# Tuning a minibinder against an ArsR-type domain

The target is an HTH ArsR-type domain-containing protein from Candidatus Micrarchaeota, possibly just one domain of it: MDSFSLFSALGDRTRFELVLALAKGEKCACELPAIVGRAQPTVSLQLKRLVEAGVLSSRKDGRKVLYRLSSVRVRAVLKAAGAIS

The starting design is a 78-residue minibinder: DEEEEKRRKKELKEFEKRFKRTEKFIKKKMKKDKGISKKARKRFKRIQEIFEILMEEGAVEELAVLLIVVGPFARAIA

Here is the predicted structure of the unmutated complex.
């Protein structure tokens, strides 16, 4: 199954909220459930899908996994589309 | 390689199909509903312009981001 079909079929509100939260800065996977109001398993699945789609990047910092927008161009699209300021 | 390029072209075509479907819905709603603000109409126009640029560049990752934005936008005006 390609990542586009699965990406399109899953709850895009959760993905949108994750992308918006991470546009404000790099965040630990542990912080994100509270920010978007969803359970950790749901958030972890969407984060994995967003990394697979090239929208997010992740890195390990000790025991934490940190997420961020993958590139300046990804951020620029959000700004130009009016999703962030 | 040739297989990766074929997958990328398939992804671009799927992104185009999805965007055009959503675009058609938004256009129809904006014609029928005069209460939709000028700000919302300007934002939609920018989204359309971004889409055309990204399709020409073959910018799959950026198109994925645009689709993440346009869905909630379409729902907000529905």
């Amino acid at each position: 199954m390609d990542s586009f079909s699965l990406f399109s079929a899953l709850g895009d509100r959760t993905r949108f909220e994750l992308v918006l939260a991470l546009a404000k800065g790099e965040k630990c996977a542990c912080e994100l459930p509270a920010i978007v109001g969803r359970a950790q398993p749901t958030v972890s699945l969407q984060l994995k899908r967003l990394v697979e789609a090239g929208v997010l990047s992740s890195r390990k910092d000790g025991r934490k996994v940190l997420y961020r927008l993958s590139s300046v161009r990804v951020r620029a699209v959000l700004k130009a589309a009016g999703a962030i300021s | 390689d040739e297989e990766e390029e074929k997958r990328r072209k398939k992804e671009l075509k799927e992104f185009e199909k999805r965007f055009k479907r959503t675009e058609k819905f938004i256009k129809k709603k904006m014609k029928k509903d005069k209460g939709i603000s000028k700000k919302a109409r300007k934002r939609f126009k920018r989204i359309q312009e971004i889409f055309e640029i990204l399709m020409e560049e073959g910018a799959v990752e950026e198109l994925a981001v645009l689709l993440i934005v346009v869905g909630p936008f379409a729902r907000a005006i529905a």

The site is largely helical. It includes a nonpolar patch formed by target Phe16, Val19, Val55, Val74, Val77 and Leu78, with target Arg73 and the chain's alanine-rich end alongside. Binder helices 2 and 3 cover this surface, while helix 1 lies against target Phe4.

All structures and effects on binding here are computed judgements about a modelled interface, and none is measured. Each step mutates the parent, meaning the best binder design so far, and is compared with it.

## 1. Glu62Asp

Binder Glu62, in helix 3, lies against target Arg73 and Val77 and forms a salt bridge with the arginine. Is Glu62Asp favourable or unfavourable for binding?

Prediction: Strongly unfavourable, and no reliable pose emerges. Aspartate keeps the charge but is one carbon shorter, so reach probably matters here.

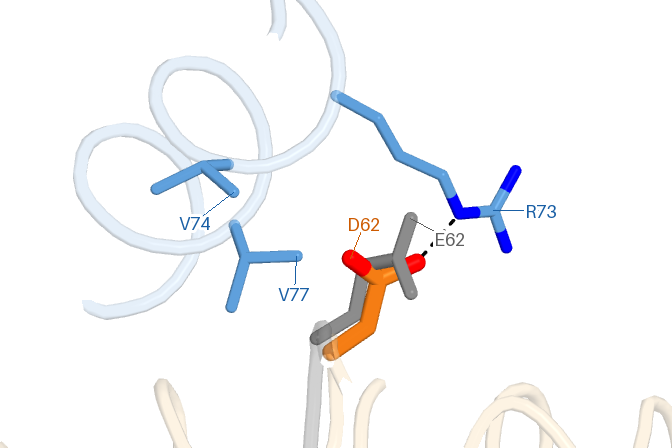
Glu62Asp near target Arg73, Val74 and Val77, with the old side chain gray, the new one orange and target residues blue. Throughout, dashed lines are the polar contacts of just the one model drawn; the text counts only contacts that most of the models share.

## 2. Ala59Gln + Glu62Leu

Binder Ala59, in a loop, grazes target Arg73, the salt-bridge partner of binder Glu62. Would dropping Ala59Gln + Glu62Leu mean missing a better binder?

Prediction: No, binding declines sharply. Gln59 stays peripheral, while Leu62 meets target Arg73, Val74 and Val77. The added nonpolar contact seems a poor trade for the salt bridge, though the two mutations are not separated.

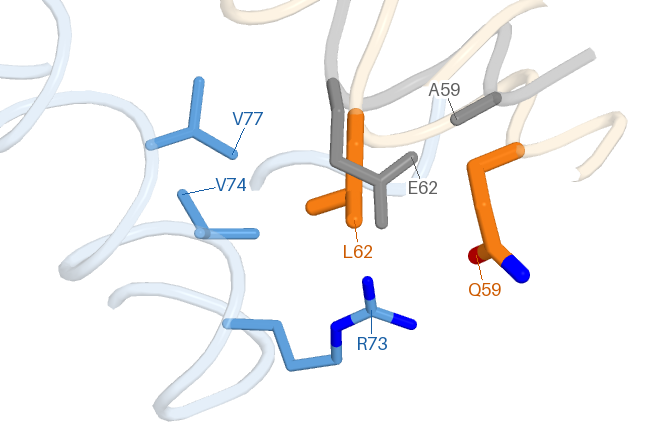
Ala59Gln and Glu62Leu with target Arg73, Val74 and Val77.

## 3. Arg46Tyr

Binder Arg46, in helix 2, only brushes target Ala80. Should I expect Arg46Tyr to boost binding?

Prediction: No, expect a steep decline, with the binder's placement uncertain. So faint a contact does not explain this, but the arginine's charge or flexibility may matter.

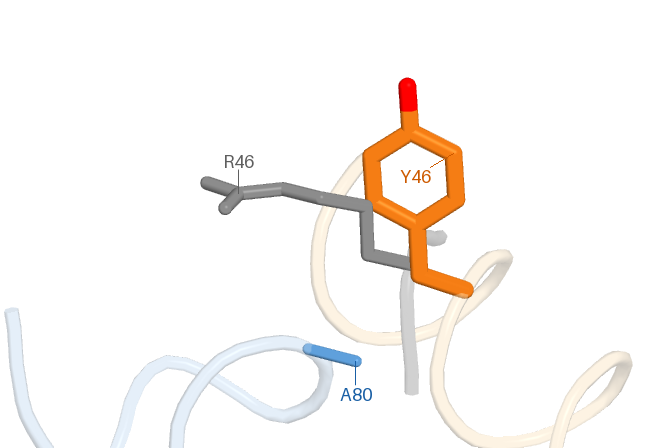
Arg46Tyr beside target Ala80.

## 4. Glu62Gly + Val69Leu

In binder helix 3, Glu62 pairs with target Arg73, and Val69 rests on target Ala81 and Ala83. Which binds more strongly, Glu62Gly + Val69Leu or the parent?

Prediction: The parent, by far. The variant has no dependable pose. Glycine removes the salt bridge and tends to loosen helices, and leucine may crowd its neighbours, so either could be responsible.

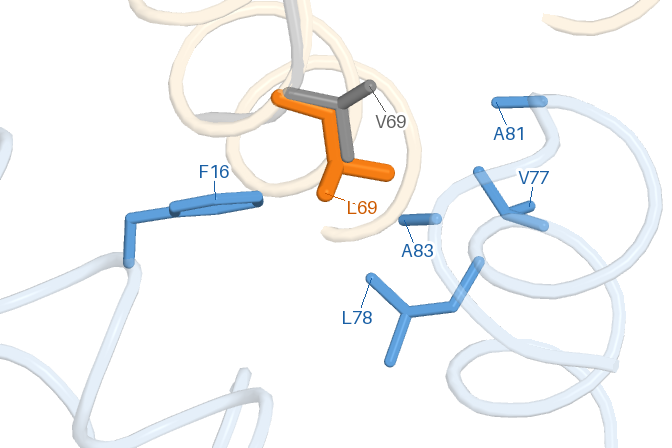
Val69Leu, laid onto the parent's pose, with target Phe16, Val77, Leu78, Ala81 and Ala83.

## 5. Glu14Trp

Binder Glu14, in helix 1, leans on target Phe4. Is it true that Glu14Trp would impair recognition?

Prediction: True, and severely. Trp14 touches target Phe4 and Ser8, and binder Leu54 gains contact with target Val77, but binder Arg18 leaves Phe4. The bulky ring may disturb how helix 1 sits.

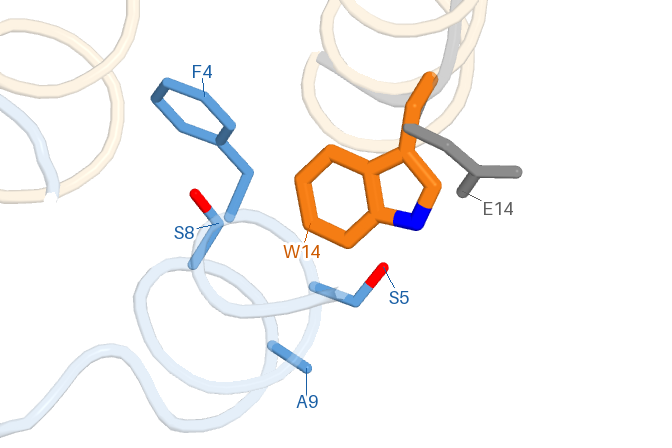
Glu14Trp among target Phe4, Ser5, Ser8 and Ala9.

## 6. Glu57Tyr + Glu61Asn

Binder Glu57, in helix 2, also forms a salt bridge with target Arg73, while Glu61, in helix 3, touches target Gly54. Is Glu57Tyr + Glu61Asn a gain, a loss or neutral?

Prediction: A loss. Asn61 still meets target Gly54, but Tyr57 finds no lasting partner. The missing salt bridge is a plausible cause, although both mutations remove negative charge.

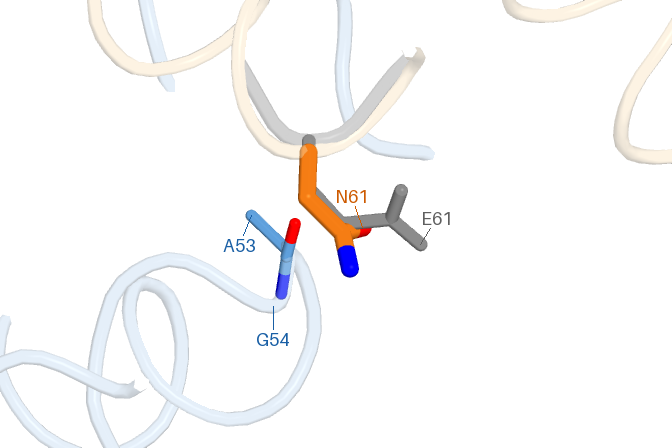
Glu61Asn beside target Ala53 and Gly54.

## 7. Glu11Lys

Binder Glu11, in helix 1, makes glancing contact with target Ser3. Does Glu11Lys help or hinder binding?

Prediction: It helps, and this variant becomes the parent. Lys11 has no persistent target contact, and binder Arg18 comes off target Phe4. The contacts do not account for the gain, which might reflect longer-range electrostatics.

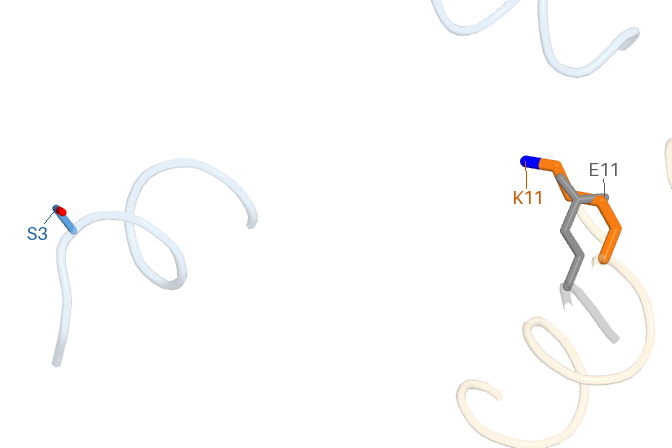
Glu11Lys near target Ser3.

## 8. Phe15Tyr + Ile68Val

In this parent, binder Phe15 in helix 1 has no steady partner on the target, and Ile68 in helix 3 sits on target Phe16 and Val19. Would skipping Phe15Tyr + Ile68Val mean missing a better binder?

Prediction: Yes, it binds better, and both mutations carry forward. Val68 keeps the same partners, Tyr15 skims target Ala53, and binder Phe25 and Arg75 now reach target Phe4. The smaller valine may let the helix settle, but neither mutation can be credited alone.

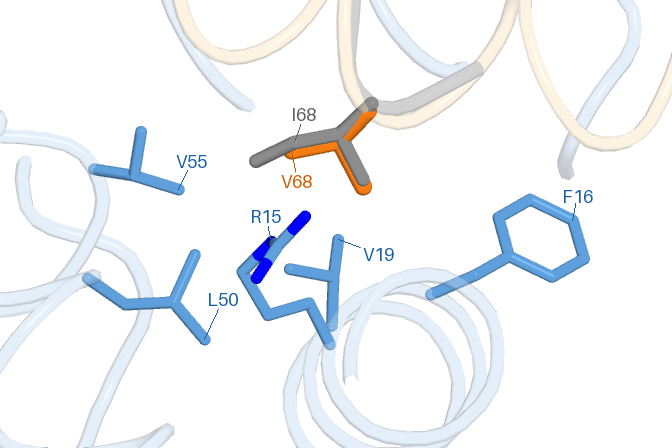
Ile68Val with target Arg15, Phe16, Val19, Leu50 and Val55.

## 9. Gly71Asp

Binder Gly71, in helix 3, is just within reach of target Phe4. Is a boost likely from Gly71Asp?

Prediction: No, expect a decline. Asp71 presses against target Asp12, bringing like charges together. Binder Arg75 gains a salt bridge to Asp12, but both it and binder Phe25 lose target Phe4. Repulsion and added bulk probably outweigh the new bridge.

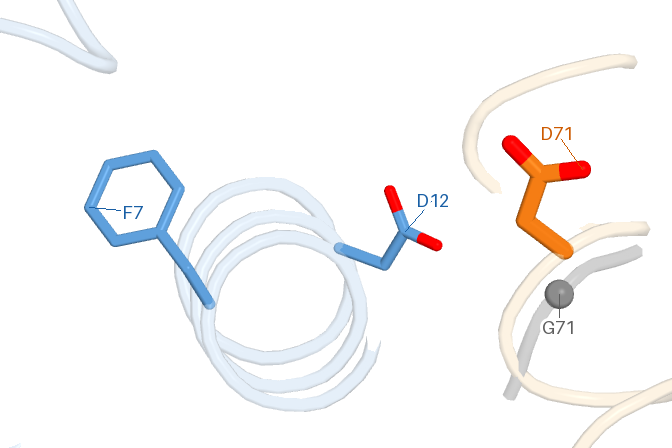
Gly71Asp near target Phe7 and Asp12.

## 10. Pro72Arg + Ala74Thr

In binder helix 3, Pro72 lies on target Phe16 and Ala74 on target Phe4. How does Pro72Arg + Ala74Thr rank against the parent?

Prediction: The parent binds much more strongly. Arg72 retains target Phe16, but Thr74 loses Phe4. Binder Lys11 gains a hydrogen bond to the backbone of target Glu52, while binder Phe25, Ile47 and Val68 part from target Phe4, Ala81 and Val19, respectively. Such scattered losses suggest that the helices sit less snugly.

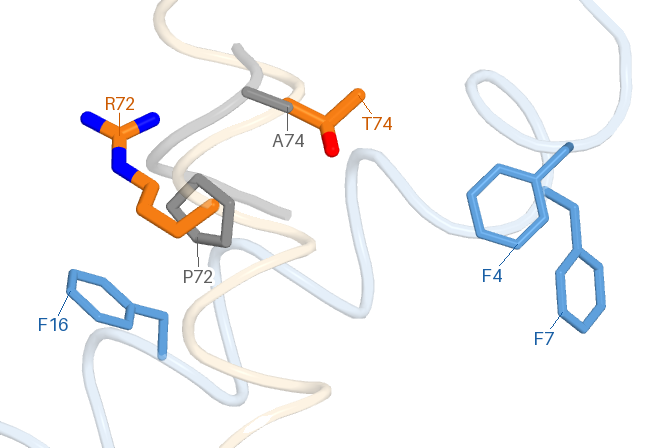
Pro72Arg and Ala74Thr with target Phe4, Phe7 and Phe16.

## 11. Arg21Lys + Val65Leu

Binder Arg21, in helix 1, makes no regular target contact, whereas Val65, in helix 3, nestles among target Val55, Val74, Val77 and Leu78. True or false: Arg21Lys + Val65Leu would impair recognition?

Prediction: True, recognition suffers badly and no convincing pose is found. Leucine may overfill this hollow, though a role for Lys21 cannot be excluded.

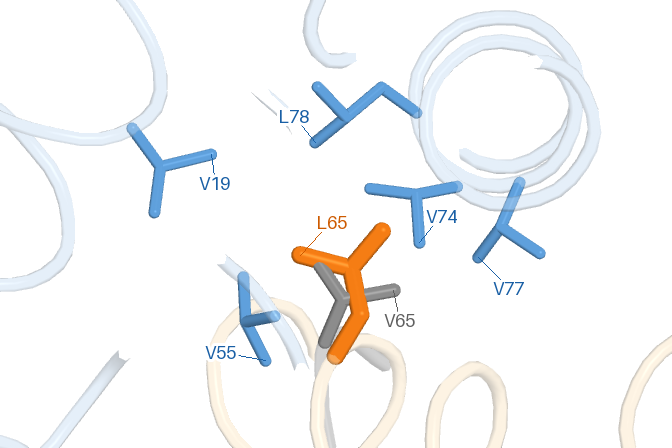
Val65Leu among target Val19, Val55, Val74, Val77 and Leu78.

## 12. Leu54Gln

Binder Leu54, in helix 2, lightly touches target Arg73 and Val77. Should Leu54Gln be labelled gain, loss or neutral?

Prediction: A large loss, leaving the pose unresolved. A polar amide probably suits the surroundings of target Val77 poorly, and the leucine may also support the binder's own fold.

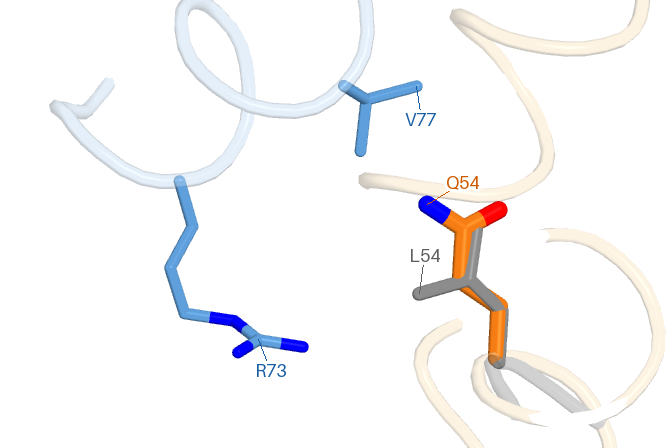
Leu54Gln, laid onto the parent's pose, beside target Arg73 and Val77.

## 13. Pro72Tyr + Arg75Ser

Binder Pro72 contacts target Phe16. Binder Arg75, a turn further along helix 3, touches target Phe4 and lies near the like-charged target Arg13. Is Pro72Tyr + Arg75Ser favourable or unfavourable?

Prediction: Unfavourable. Tyr72 meets target Arg13 and Phe16, while Ser75 merely grazes target Ala9 and Asp12. Binder Phe25, Ile47 and Val68 lose the same contacts as in step 10. Both variants replace Pro72, hinting that its compact ring helps seat the helix.

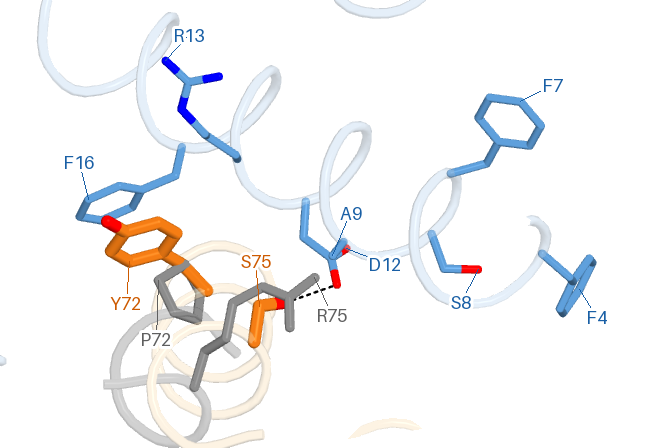
Pro72Tyr and Arg75Ser with target Phe4, Ala9, Asp12, Arg13 and Phe16.

## 14. Ile53Lys + Val65Ala

Binder Ile53, in helix 2, has no stable target contact, and binder Val65 occupies the hollow lined by target Val55, Val74, Val77 and Leu78. Would leaving out Ile53Lys + Val65Ala mean missing a better binder?

Prediction: Yes, binding improves, and the pair joins the parent. Lys53 stays clear of the target, and Ala65 keeps only target Val55. Together with step 11, this suggests limited room at binder position 65, though the lysine could also contribute.

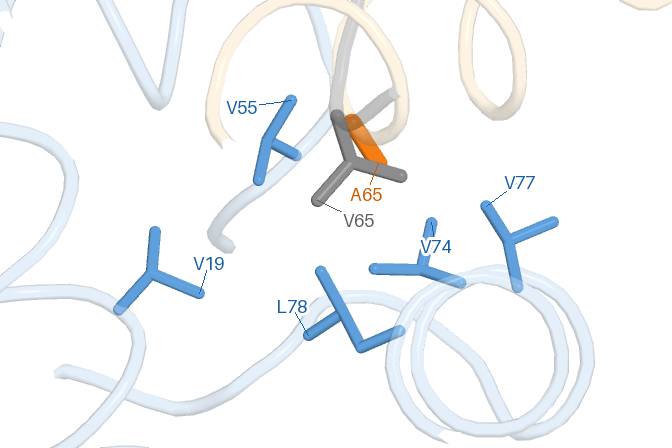
Val65Ala with target Val19, Val55, Val74, Val77 and Leu78.

## 15. Arg46Leu + Glu61Lys

Binder Arg46 skims target Ala80, and binder Glu61 rests against target Gly54. Should I expect Arg46Leu + Glu61Lys to strengthen binding?

Prediction: No, expect a large drop. Both new residues keep the old contacts, which leaves the result unexplained. Charge may matter, since each position also loses its charge in an earlier weakened variant.

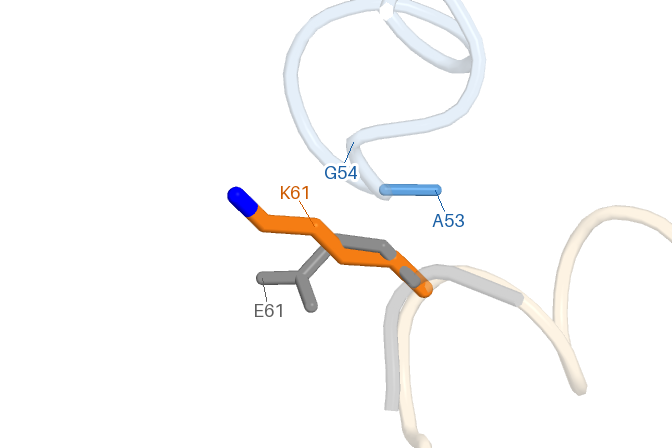
Glu61Lys beside target Ala53 and Gly54.

## 16. Ile47Val + Glu62Tyr

Binder Ile47, in helix 2, sits on target Ala81, while binder Glu62 engages target Arg73 and Val77. Which is stronger, the parent or Ile47Val + Glu62Tyr?

Prediction: The parent. The variant docks differently, with Val47 on target Phe4 and Phe7, and Tyr62 against target Arg13 and Phe16 and hydrogen-bonded to target Glu17. Losing the salt bridge may release the original orientation.

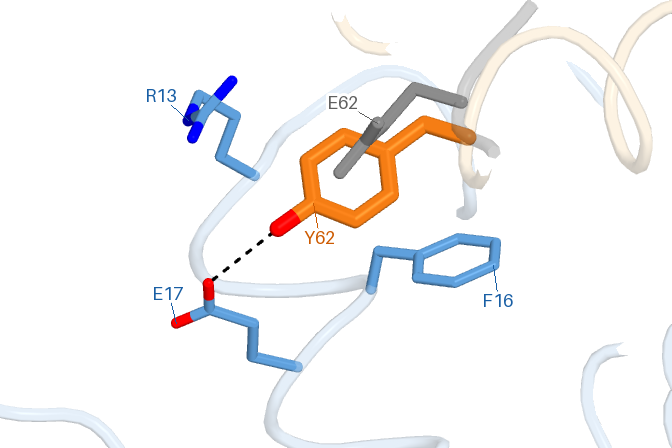
Glu62Tyr, with the parent laid onto the variant's pose, near target Arg13, Phe16 and Glu17.

## 17. Arg43Leu + Val69Met

Binder Arg43, in helix 2, hydrogen-bonds to the backbone of target Ala81 and touches target Gly82. Binder Val69 contacts target Ala83. Is it true that Arg43Leu + Val69Met would harm recognition?

Prediction: True, greatly. Leu43 touches target Ala81 but cannot supply that hydrogen bond, and Met69 spreads across target Phe16, Ala81 and Ala83. The lost bond or the longer side chain could be the cause.

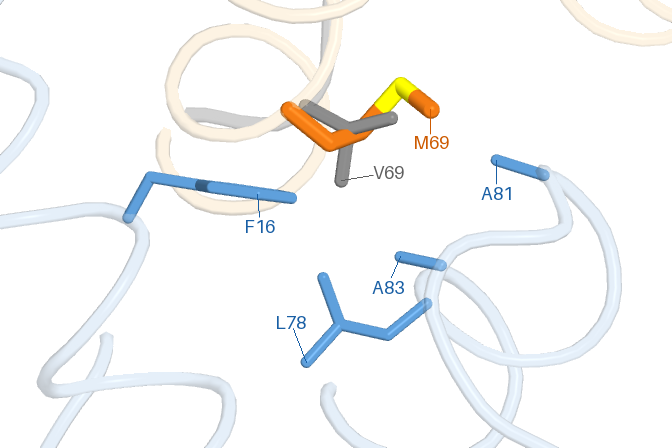
Val69Met among target Phe16, Leu78, Ala81 and Ala83.

## 18. Arg43Lys + Glu62His

Binder Arg43 holds the backbone of target Ala81, and binder Glu62 pairs with target Arg73. Is Arg43Lys + Glu62His a gain, a loss or neutral?

Prediction: A heavy loss. The pose shifts, Lys43 keeps only target Gly82, His62 touches target Arg73 and Val74 without a salt bridge, and binder Ala65 leaves target Val55. Removing both polar anchors probably lets the binder slide.

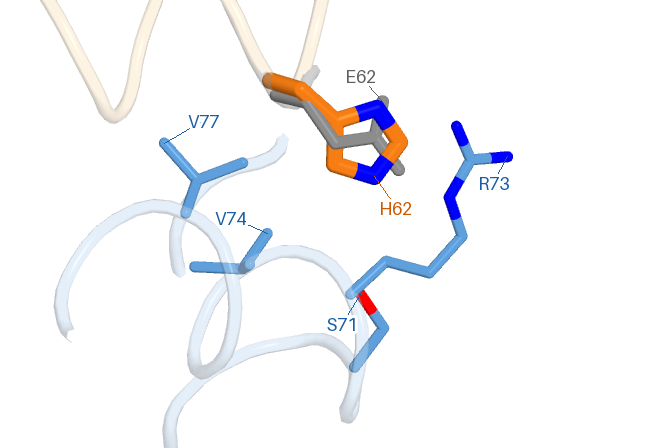
Glu62His with target Ser71, Arg73, Val74 and Val77.

## What this target wants

The best design comes from step 14 and carries Glu11Lys + Phe15Tyr + Ile53Lys + Val65Ala + Ile68Val. It is predicted to bind far better than the start, with a confidently modelled interface.

Its sequence is: DEEEEKRRKKKLKEYEKRFKRTEKFIKKKMKKDKGISKKARKRFKRIQEIFEKLMEEGAVEELAALLVVVGPFARAIA

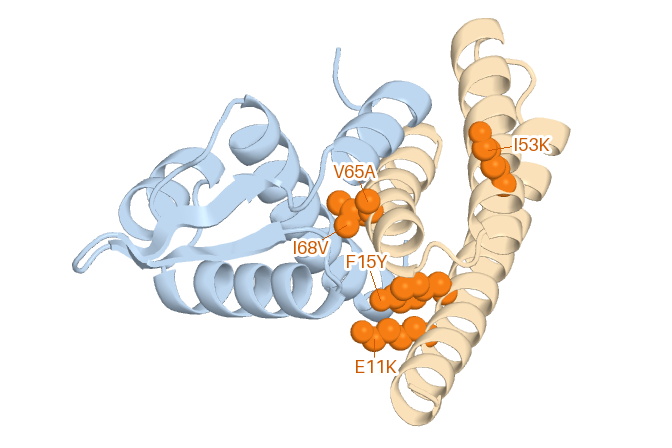
The final complex, with the target pale blue, the binder pale orange and side chains that differ from the start as orange spheres.

The predictions favor glutamates at binder positions 57 and 62, both paired with target Arg73. The case is strongest at 62, where every variant with a replacement fares worse, even with aspartate.

Along binder helix 3, they favor compact nonpolar side chains: Ala65 on target Val55, Val68 on target Phe16 and Val19, Val69 on target Ala83, and Pro72 on target Phe16. Binder Leu54 and Leu66 cover target Val77, binder Ile47 and Ile50 cover the Ala80–Ala81 stretch of the target, and binder Arg43 bonds to the backbone there. Binder Arg46 and Glu61 also seem worth keeping, for less clear reasons.

The predictions disfavor tryptophan at binder position 14, a polar amide at 54 and an acid at 71, next to target Asp12. Larger side chains at binder positions 65, 69 and 72 also look unwise, though each is tested only alongside another mutation.